The target is a DUF6891 domain-containing protein from Microbacterium.

Target sequence: MGFLDRLFGKNVPAPQAAPLASDPNLAELRRTAQDAVIPGFRDFDEVVQQVQDVHELDDAATAEAVVREVWAERRRVEQGWPSVTEGDRLRTAFAILEARGFVARADFTCCNTCGTAEIDDERTPAPSDETGAPQFREWAYTFFHQQDAERLAEEPAHLFLTFSAFAPLRDLDPGLLAAADVGDEAARSEVWRQTDARVGRIVADALAEAGLPVEWDGDPAHRIVIPLPQWRNRLPGTAPATA

Starting nanobody, numbered sequentially rather than by an antibody scheme: QVQLQESGGGLVQPGSSLRLSCAASGFPTFNPKMHWVRQAPGKGPEWVSIINKDGTETNYATSVKGRFSISRDNPSKTLYLQMNSLRPEDSAVYYCARINPRLFVFYGLEEAIEYRGQGTQVTVSS

Structure prediction before any mutation:
């Protein structure tokens, strides 16, 4: 195995090429590219940067070559899909939720902890009222993070959704709300549990309304799951022309 | 570590203008939603203004609307508050701040402030 064979993202046109298509380093690069491309949420340059970063490549050329091949393969696969795919149904579900005052985000941050800490920044200021508190258009949220999205490259696929509210519901049992308002911590925990359970029901119902399968046991401590035989979401654009 | 530093306060006469600045550091790769909050002696903090992360959406407390203007320059990580037509009741220490909404609901504004600087004093003498 020659030095040139290990440096290229493809195992093609080097003079000693044929067994080199199986270079293990290239297979790992391809797997990373597939996990980033197949979900369909990132543009070409973002995927190239991710492959370069994950594998600590000195320049982009090898990463770009691998990503271009994976991107082209995915674009060919898309041609056989129906006009409405799982990606379209998810966008419909998120539109339903946003009309109900949700922040709904796909491929949002690296992990659940980061997403939960940052989702408040996605809210839209609304006109002040007489309370003197900042007001917002959105009252609740749902998201899945980048690691959740990457798992959509597996078959069967499972998409996990995180959800909660930015503030507790005020139409809960008045006695419970009163206890929470005066500092009863068990009451405050129960107010949040009931709030999150209703948020989860709204998310699950919007997904079902959009034609997606939903698995959720009603427990707000558990994420909502969309189980799919495969994930089909068309890429957000074309690969840039080679320079 | 998040750090915020306010500047631009001073002693001015009623009807004057001041521009406050807030230098921010330690946030991740994008700029968060930010607030101005003020606190007069012997009083709790009062929310003043909000700006979203890209600066396209703003709002104000009714007491300052039409007189104050919030803005940001994301490349320099700087937040501004332009204060016009200042009144004696605007006298306070002004802070730029990040607010946790879940804490705000049950614990009020003072406990909901996650980060703020040391503040800058604005005094409008009558």
């Amino acid at each position: 195995m020659g030095f040139l064979d290990r440096l290229f993202g493809k195992n093609v046109p080097a003079p000693q090429a044929a067994p080199l298509a199986s270079d293990p380093n290239l297979a790992e690069l391809r797997r990373t590219a597939q996990d980033a491309v197949i979900p369909g949420f990132r543009d070409f340059d973002e995927v190239v940067q991710q492959v370069q970063d994950v594998h600590e490549l000195d320049d982009a050329a090898t990463a770009e070559a691998v990503v271009r091949e994976v991107w082209a393969e995915r674009r060919r696969v898309e041609q056989g899909w129906p006009s409405v795919t799982e990606g379209d149904r998810l966008r419909t579900a998120f539109a339903i939720l946003e009309a109900r005052g949700f922040v709904a985000r796909a491929d949002f941050t690296c992990c659940n902890t980061c997403g939960t800490a940052e989702i408040d920044d996605e809210r839209t200021p609304a006109p002040s009222d007489e309370t003197g508190a900042p007001q917002f258009r959105e009252w609740a949220y749902t998201f899945f993070h980048q690691q959740d999205a990457e798992r959509l490259a597996e078959e069967p696929a499972h998409l996990f959704l995180t959800f909660s509210a930015f503030a507790p519901l005020r139409d809960l049992d008045p006695g419970l709300l009163a206890a929470a308002d005066v500092g009863d911590e068990a009451a405050r925990s129960e107010v949040w549990r009931q709030t999150d359970a209703r948020v989860g029901r709204i998310v699950a119902d919007a997904l079902a309304e959009a034609g997606l399968p939903v698995e959720w046991d009603g427990d707000p401590a558990h994420r909502i799951v969309i189980p799919l035989p495969q994930w089909r979401n068309r890429l957000p654009g074309t690969a840039p022309a080679t320079a | 570590q998040v750090q915020l530093q306010e500047s631009g306060g001073g002693l001015v006469q009623p009807g004057s203008s001041l521009r406050l600045s807030c230098a921010a550091s330690g946030f991740p790769t994008f700029n968060p939603k930010m607030h101005w909050v003020r606190q007069a002696p012997g009083k709790g903090p009062e929310w003043v203004s909000i700006i979203n992360k890209d600066g396209t959406e703003t709002n104000y407390a009714t007491s300052v609307k039409g007189r104050f203007s919030i803005s940001r320059d994301n490349p320099s990580k700087t937040l501004y508050l332009q204060m016009n037509s200042l009144r004696p009741e605007d006298s306070a220490v002004y802070y730029c701040a990040r607010i946790n909404p879940r804490l705000f609901v049950f614990y009020g504004l003072e406990e909901a402030i996650e980060y703020r600087g040391q503040g800058t004093q604005v005094t409008v003498s009558s």

All structures and binding outcomes here are computed predictions, with no experiments behind them.

## Candidate 1: Arg102→Gly

Arg102→Gly, in the nanobody's CDR3 loop, gives a far poorer predicted binder than the starting design. The arginine hydrogen-bonds to the target's Ser164 and the backbone of Ala165, and rests against Trp192. Glycine has no side chain to reach them and makes the loop more flexible, either of which could explain why no reliable complex emerges.

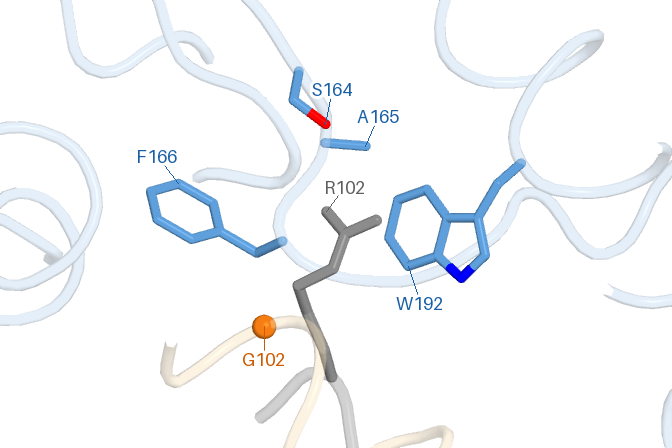
Arg102→Gly, with the old residue in gray, the new one in orange, and target residues Ser164, Ala165, Phe166 and Trp192 in blue. In every panel, a dashed line is a polar contact in that particular model; some don't hold up in repeat predictions, and the text doesn't count them.

## Candidate 2: Arg102→Tyr

With Arg102→Tyr, the modelled interface deteriorates sharply. The nanobody cannot be placed with confidence, so the tyrosine's contacts are unknown. A rigid, neutral ring is probably a poor substitute for the flexible, charged chain that reaches the target's Ser164 and Ala165, even with the aromatic Trp192 nearby.

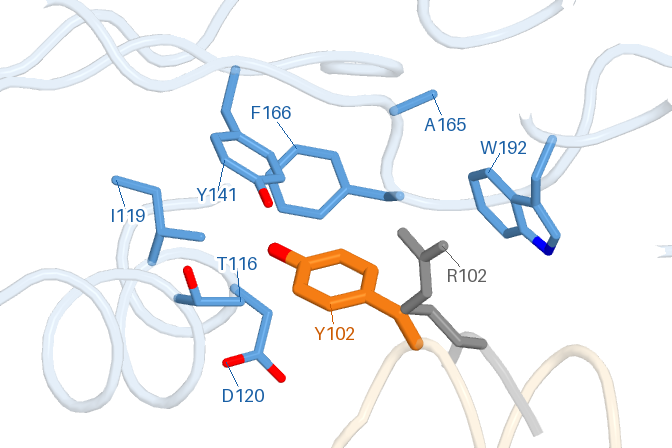
Arg102→Tyr among target residues including Asp120, Tyr141, Phe166 and Trp192.

## Candidate 3: Lys33→Tyr

Lys33→Tyr, in CDR1, is predicted to be very harmful. The lysine lies against the target's Asp120, Asp121 and Phe136, forming a salt bridge with Asp120 and a hydrogen bond from its own backbone to Asp121. The tyrosine variant has no convincing bound arrangement. One possibility is that its broad ring does not fit the space the slender lysine occupies.

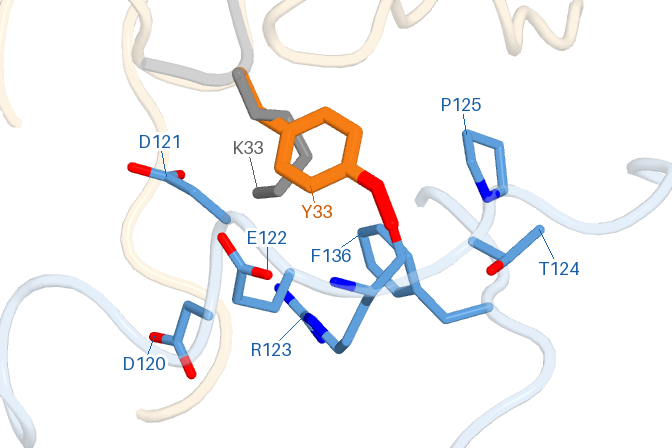
Lys33→Tyr beside the target's stretch from Asp120 to Pro125, and Phe136.

## Candidate 4: Phe104→Trp

Predicted affinity decreases steeply with Phe104→Trp in CDR3. The phenylalanine makes a modest contact with Ala133 in a target loop, and the tryptophan variant yields no dependable structure to compare. The larger, fused ring system may be hard to accommodate here. A residue with little contact does not necessarily have room to grow.

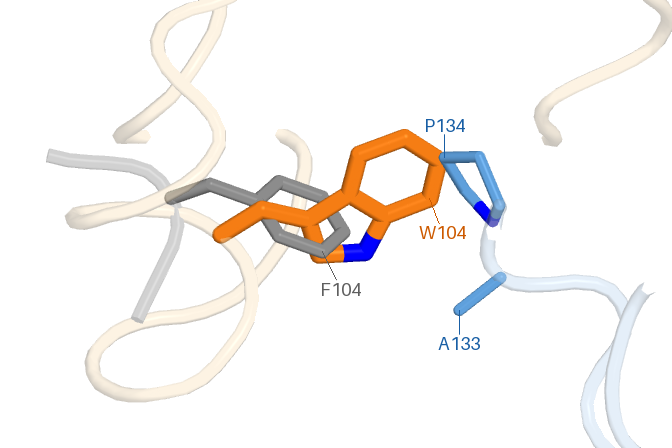
Phe104→Trp next to the target's Ala133 and Pro134.

## Candidate 5: Phe106→Tyr

Phe106→Tyr, also in CDR3, makes a much poorer predicted binder, leaving the starting design as the running best. The phenylalanine sits against the target's Pro168, Ala180 and Arg188, and its backbone hydrogen-bonds to Arg188. Tyrosine adds only a hydroxyl, yet the binding geometry becomes uncertain. Burying a polar group without a suitable partner is costly, and that may be what happens here.

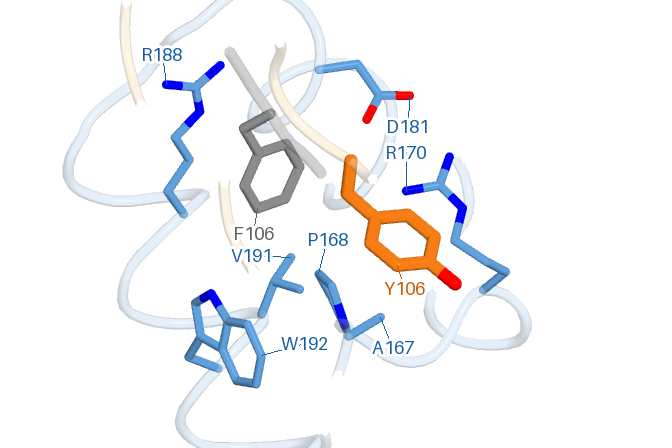
Phe106→Tyr with target residues including Pro168, Asp181, Arg188 and Val191.

## Candidate 6: Phe106→Trp

The modelled interface improves with Phe106→Trp, and this candidate becomes the running best. Tryptophan keeps the packing against the target's Pro168, Ala180 and Arg188 and extends it to Asp181 and Val191, though the backbone hydrogen bond to Arg188 is no longer seen.

The gain plausibly comes from spreading a larger, mostly nonpolar surface over these residues. It also suggests that tyrosine's problem is the placement of its hydroxyl, since a still bigger side chain fits.

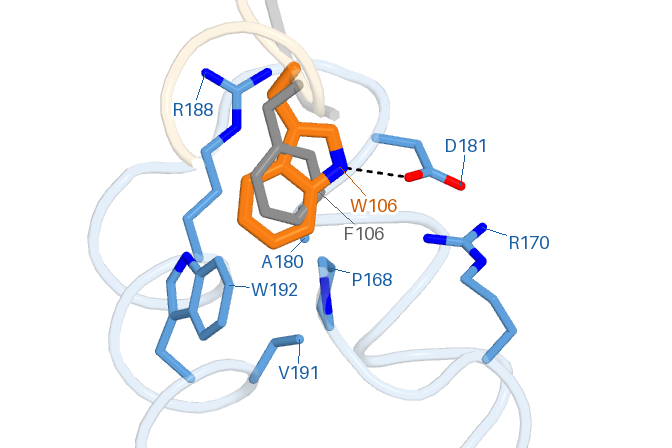
Phe106→Trp amid the target's Pro168, Ala180, Asp181, Arg188 and Val191.

## Candidate 7: Arg102→Val

Added to the design carrying Trp106, Arg102→Val is predicted to be strongly harmful. No trustworthy complex is obtained. Valine is short, branched and nonpolar, so it cannot reproduce arginine's side-chain hydrogen bonds to the target's Ser164 and Ala165, and it may fall short of Trp192 as well.

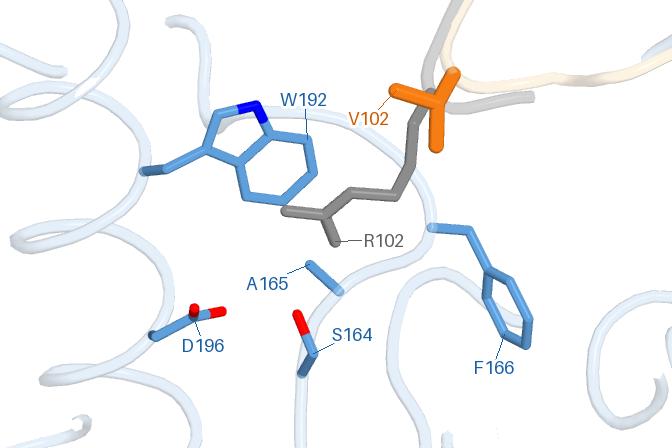
Arg102→Val near the target's Ser164, Ala165, Phe166, Trp192 and Asp196.

## Candidate 8: Arg98→His

Arg98→His, at the base of CDR3, decreases predicted affinity. In the running best, the arginine forms a salt bridge with the target's Asp121 and a hydrogen bond to the backbone of Ala117. Histidine still touches Asp121 and hydrogen-bonds to it, but the salt bridge and the link to Ala117 disappear. Being shorter and usually neutral, it seems only a partial replacement beside this acidic helix.

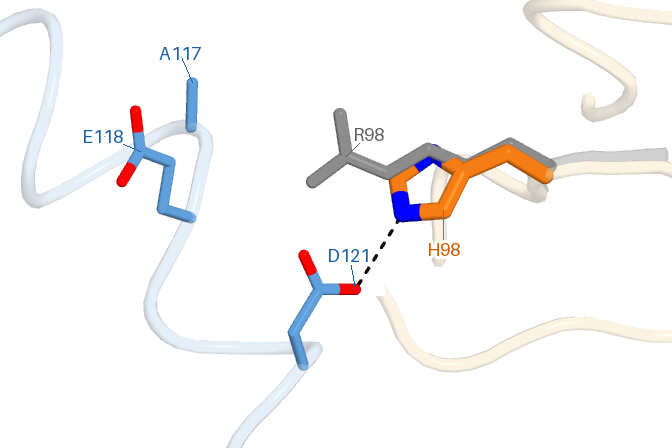
Arg98→His alongside the target's Ala117, Glu118 and Asp121.

## Candidate 9: Pro32→Val

The candidate with Pro32→Val in CDR1 is a poorer predicted binder than the running best. Both proline and valine only graze the target's Asp121, so the contacts do not explain the result. Proline restricts the backbone and may help hold CDR1 in shape.

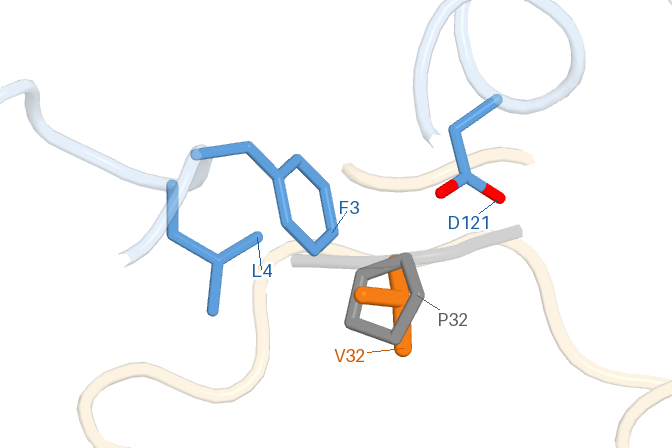
Pro32→Val with the target's Phe3, Leu4 and Asp121.

## Candidate 10: Lys33→Ile

Predicted affinity increases with Lys33→Ile, which joins Trp106 in the running best. Isoleucine gives up the salt bridge to the target's Asp120 and the packing against Asp120 and Phe136. It keeps the backbone hydrogen bond to Asp121 and rests against Asp121 and Arg123.

Contacts also change in CDR3. The nanobody's Arg102 now forms a salt bridge with the target's Asp120 and touches Phe166, while the nanobody's Pro101 meets the target's Arg123. A compact hydrophobic residue at position 33 may free Asp120 to pair with Arg102, so an edit's value can lie partly in what its neighbours do.

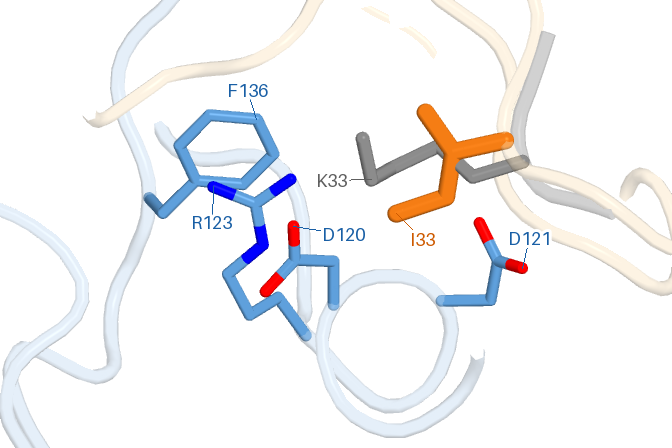
Lys33→Ile among the target's Asp120, Asp121, Arg123 and Phe136.

## Candidate 11: Arg102→Met

With Arg102→Met, the modelled interface deteriorates relative to the new running best. Methionine still reaches the target's Trp192 but loses the Asp120 salt bridge and the contact with Phe166. Further along CDR3, Trp106 and Tyr107 lose their hydrogen bonds to the target's Asp181 and Glu185, respectively. A long, flexible chain apparently does only part of the job without a charged tip.

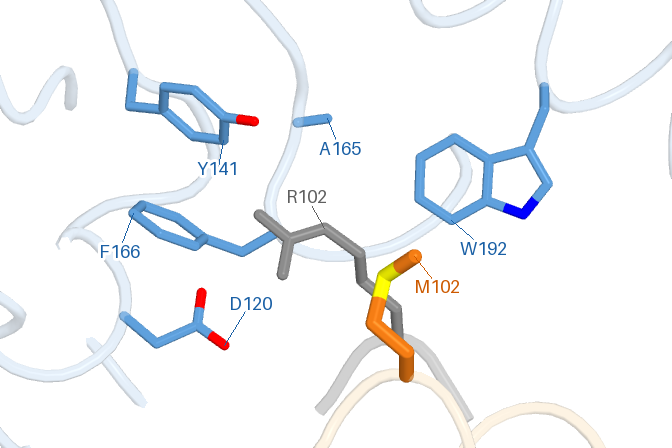
Arg102→Met beside the target's Asp120, Tyr141, Ala165, Phe166 and Trp192.

## Candidate 12: Arg102→Lys

Arg102→Lys is predicted to be harmless but brings no clear gain, so the running best keeps arginine. Lysine retains the contact with the target's Trp192 and hydrogen-bonds to Ser164, in place of arginine's interactions with Asp120 and Phe166. Taken with the other edits here, this suggests that the position needs length and a positive, hydrogen-bonding tip, with some freedom in its polar partner.

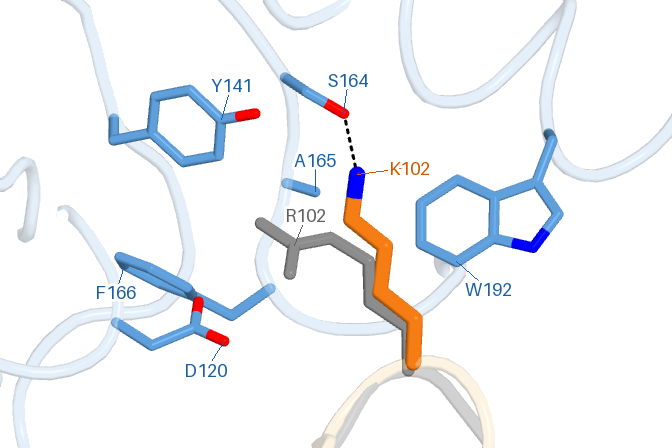
Arg102→Lys with target residues including Asp120, Ser164, Phe166 and Trp192.

## Candidate 13: Arg98→Glu

Arg98→Glu yields a poorer predicted binder. The salt bridge to the target's Asp121 and the hydrogen bond to the Ala117 backbone both vanish, and glutamate finds no lasting contact of its own. Its negative charge is probably unwelcome beside Asp121. As with histidine, the simplest reading is that the site favors a long, positively charged side chain.

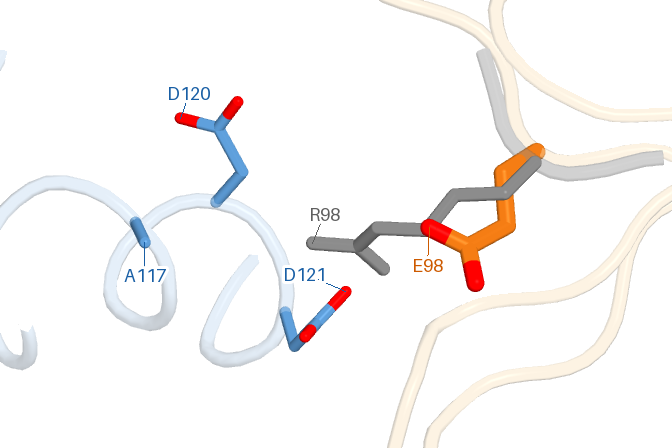
Arg98→Glu near the target's Ala117, Asp120 and Asp121.

## Candidate 14: Pro101→Met

Pro101→Met, in CDR3, is predicted to be helpful and is carried forward with Ile33 and Trp106. Proline touches the target's Asp120 and Arg123, whereas methionine lies against Pro134 and Phe136, nonpolar loop residues well suited to its flexible, hydrophobic chain.

The nanobody's Arg102 also gains a backbone-to-backbone hydrogen bond with the target's Phe166, and its Trp106 now reaches the target's Trp192. Both the new packing and the release of proline's backbone constraint may contribute, and this edit cannot separate them.

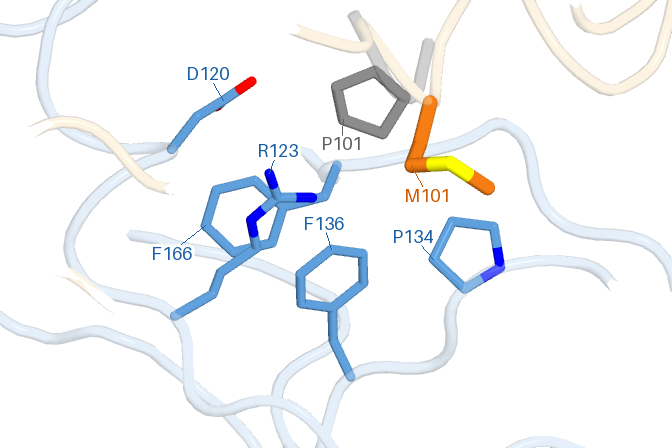
Pro101→Met amid the target's Asp120, Arg123, Pro134, Phe136 and Phe166.

## Candidate 15: Asn59→Phe

Predicted affinity is about the same after Asn59→Phe in CDR2, and the running best keeps asparagine. Both side chains touch the target's Ala126 and Pro127. Phenylalanine adds Pro125 but sacrifices the hydrogen bond to the Ala126 backbone, and the nanobody's Glu57 loses contact with the target's Thr124. The gains and losses appear to cancel.

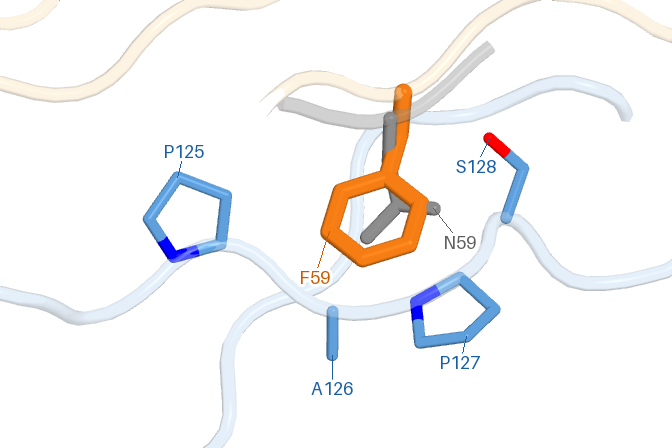
Asn59→Phe along the target's Pro125, Ala126, Pro127 and Ser128.

## Candidate 16: Phe104→Tyr

Phe104→Tyr leaves the modelled interface essentially unchanged and is not carried forward. Tyrosine rests on the target's Ala133 just as phenylalanine does, and its hydroxyl gains no target partner. A single six-membered ring seems to suit this spot better than tryptophan, although that edit is judged on a different running best.

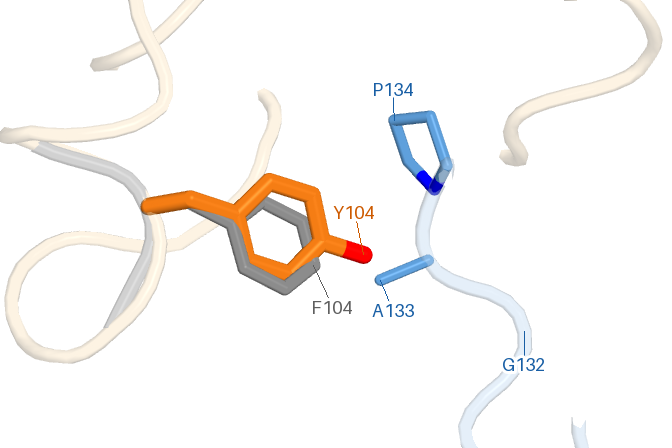
Phe104→Tyr next to the target's Gly132, Ala133 and Pro134.

## The best design overall

The top candidate carries Lys33→Ile + Pro101→Met + Phe106→Trp. It is a far better predicted binder than the starting design, and its interface is modelled with confidence.

Final sequence: QVQLQESGGGLVQPGSSLRLSCAASGFPTFNPIMHWVRQAPGKGPEWVSIINKDGTETNYATSVKGRFSISRDNPSKTLYLQMNSLRPEDSAVYYCARINMRLFVWYGLEEAIEYRGQGTQVTVSS

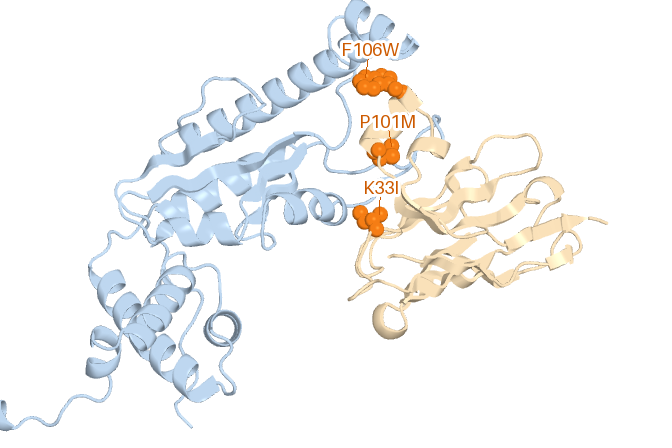
The whole final complex, with the target in pale blue, the nanobody in pale orange, and its Ile33, Met101 and Trp106 side chains as orange spheres.

## What this target wants from a binder

The predictions favor long, positively charged side chains at nanobody positions 98 and 102, near the target's Asp121 and Asp120. Arginine suits both, and lysine does about as well at 102. More positive charge is not always better, since isoleucine outperforms lysine at position 33 beside the same acidic patch.

They also favor hydrophobic side chains of the right shape in CDR3: methionine at 101 against the target's Pro134 and Phe136, phenylalanine or tyrosine at 104 against Ala133, and tryptophan at 106 across Pro168, Ala180, Arg188, Val191 and Trp192.

Around these, the nanobody's Tyr107 hydrogen-bonds to the target's Glu185 and Arg188, and its Lys53 pairs with the target's Glu122. Its His35, Trp47, Ile50, Asn52, Glu57, Asn59 and Tyr60 line the target loop from Thr124 to Phe136. Of these supporting positions only 59 is varied, and it accepts either asparagine or phenylalanine.

In the nanobody, the predictions disfavor short or uncharged residues at 102, histidine or glutamate at 98, tyrosine at 33 or 106, tryptophan at 104, and valine in place of Pro32.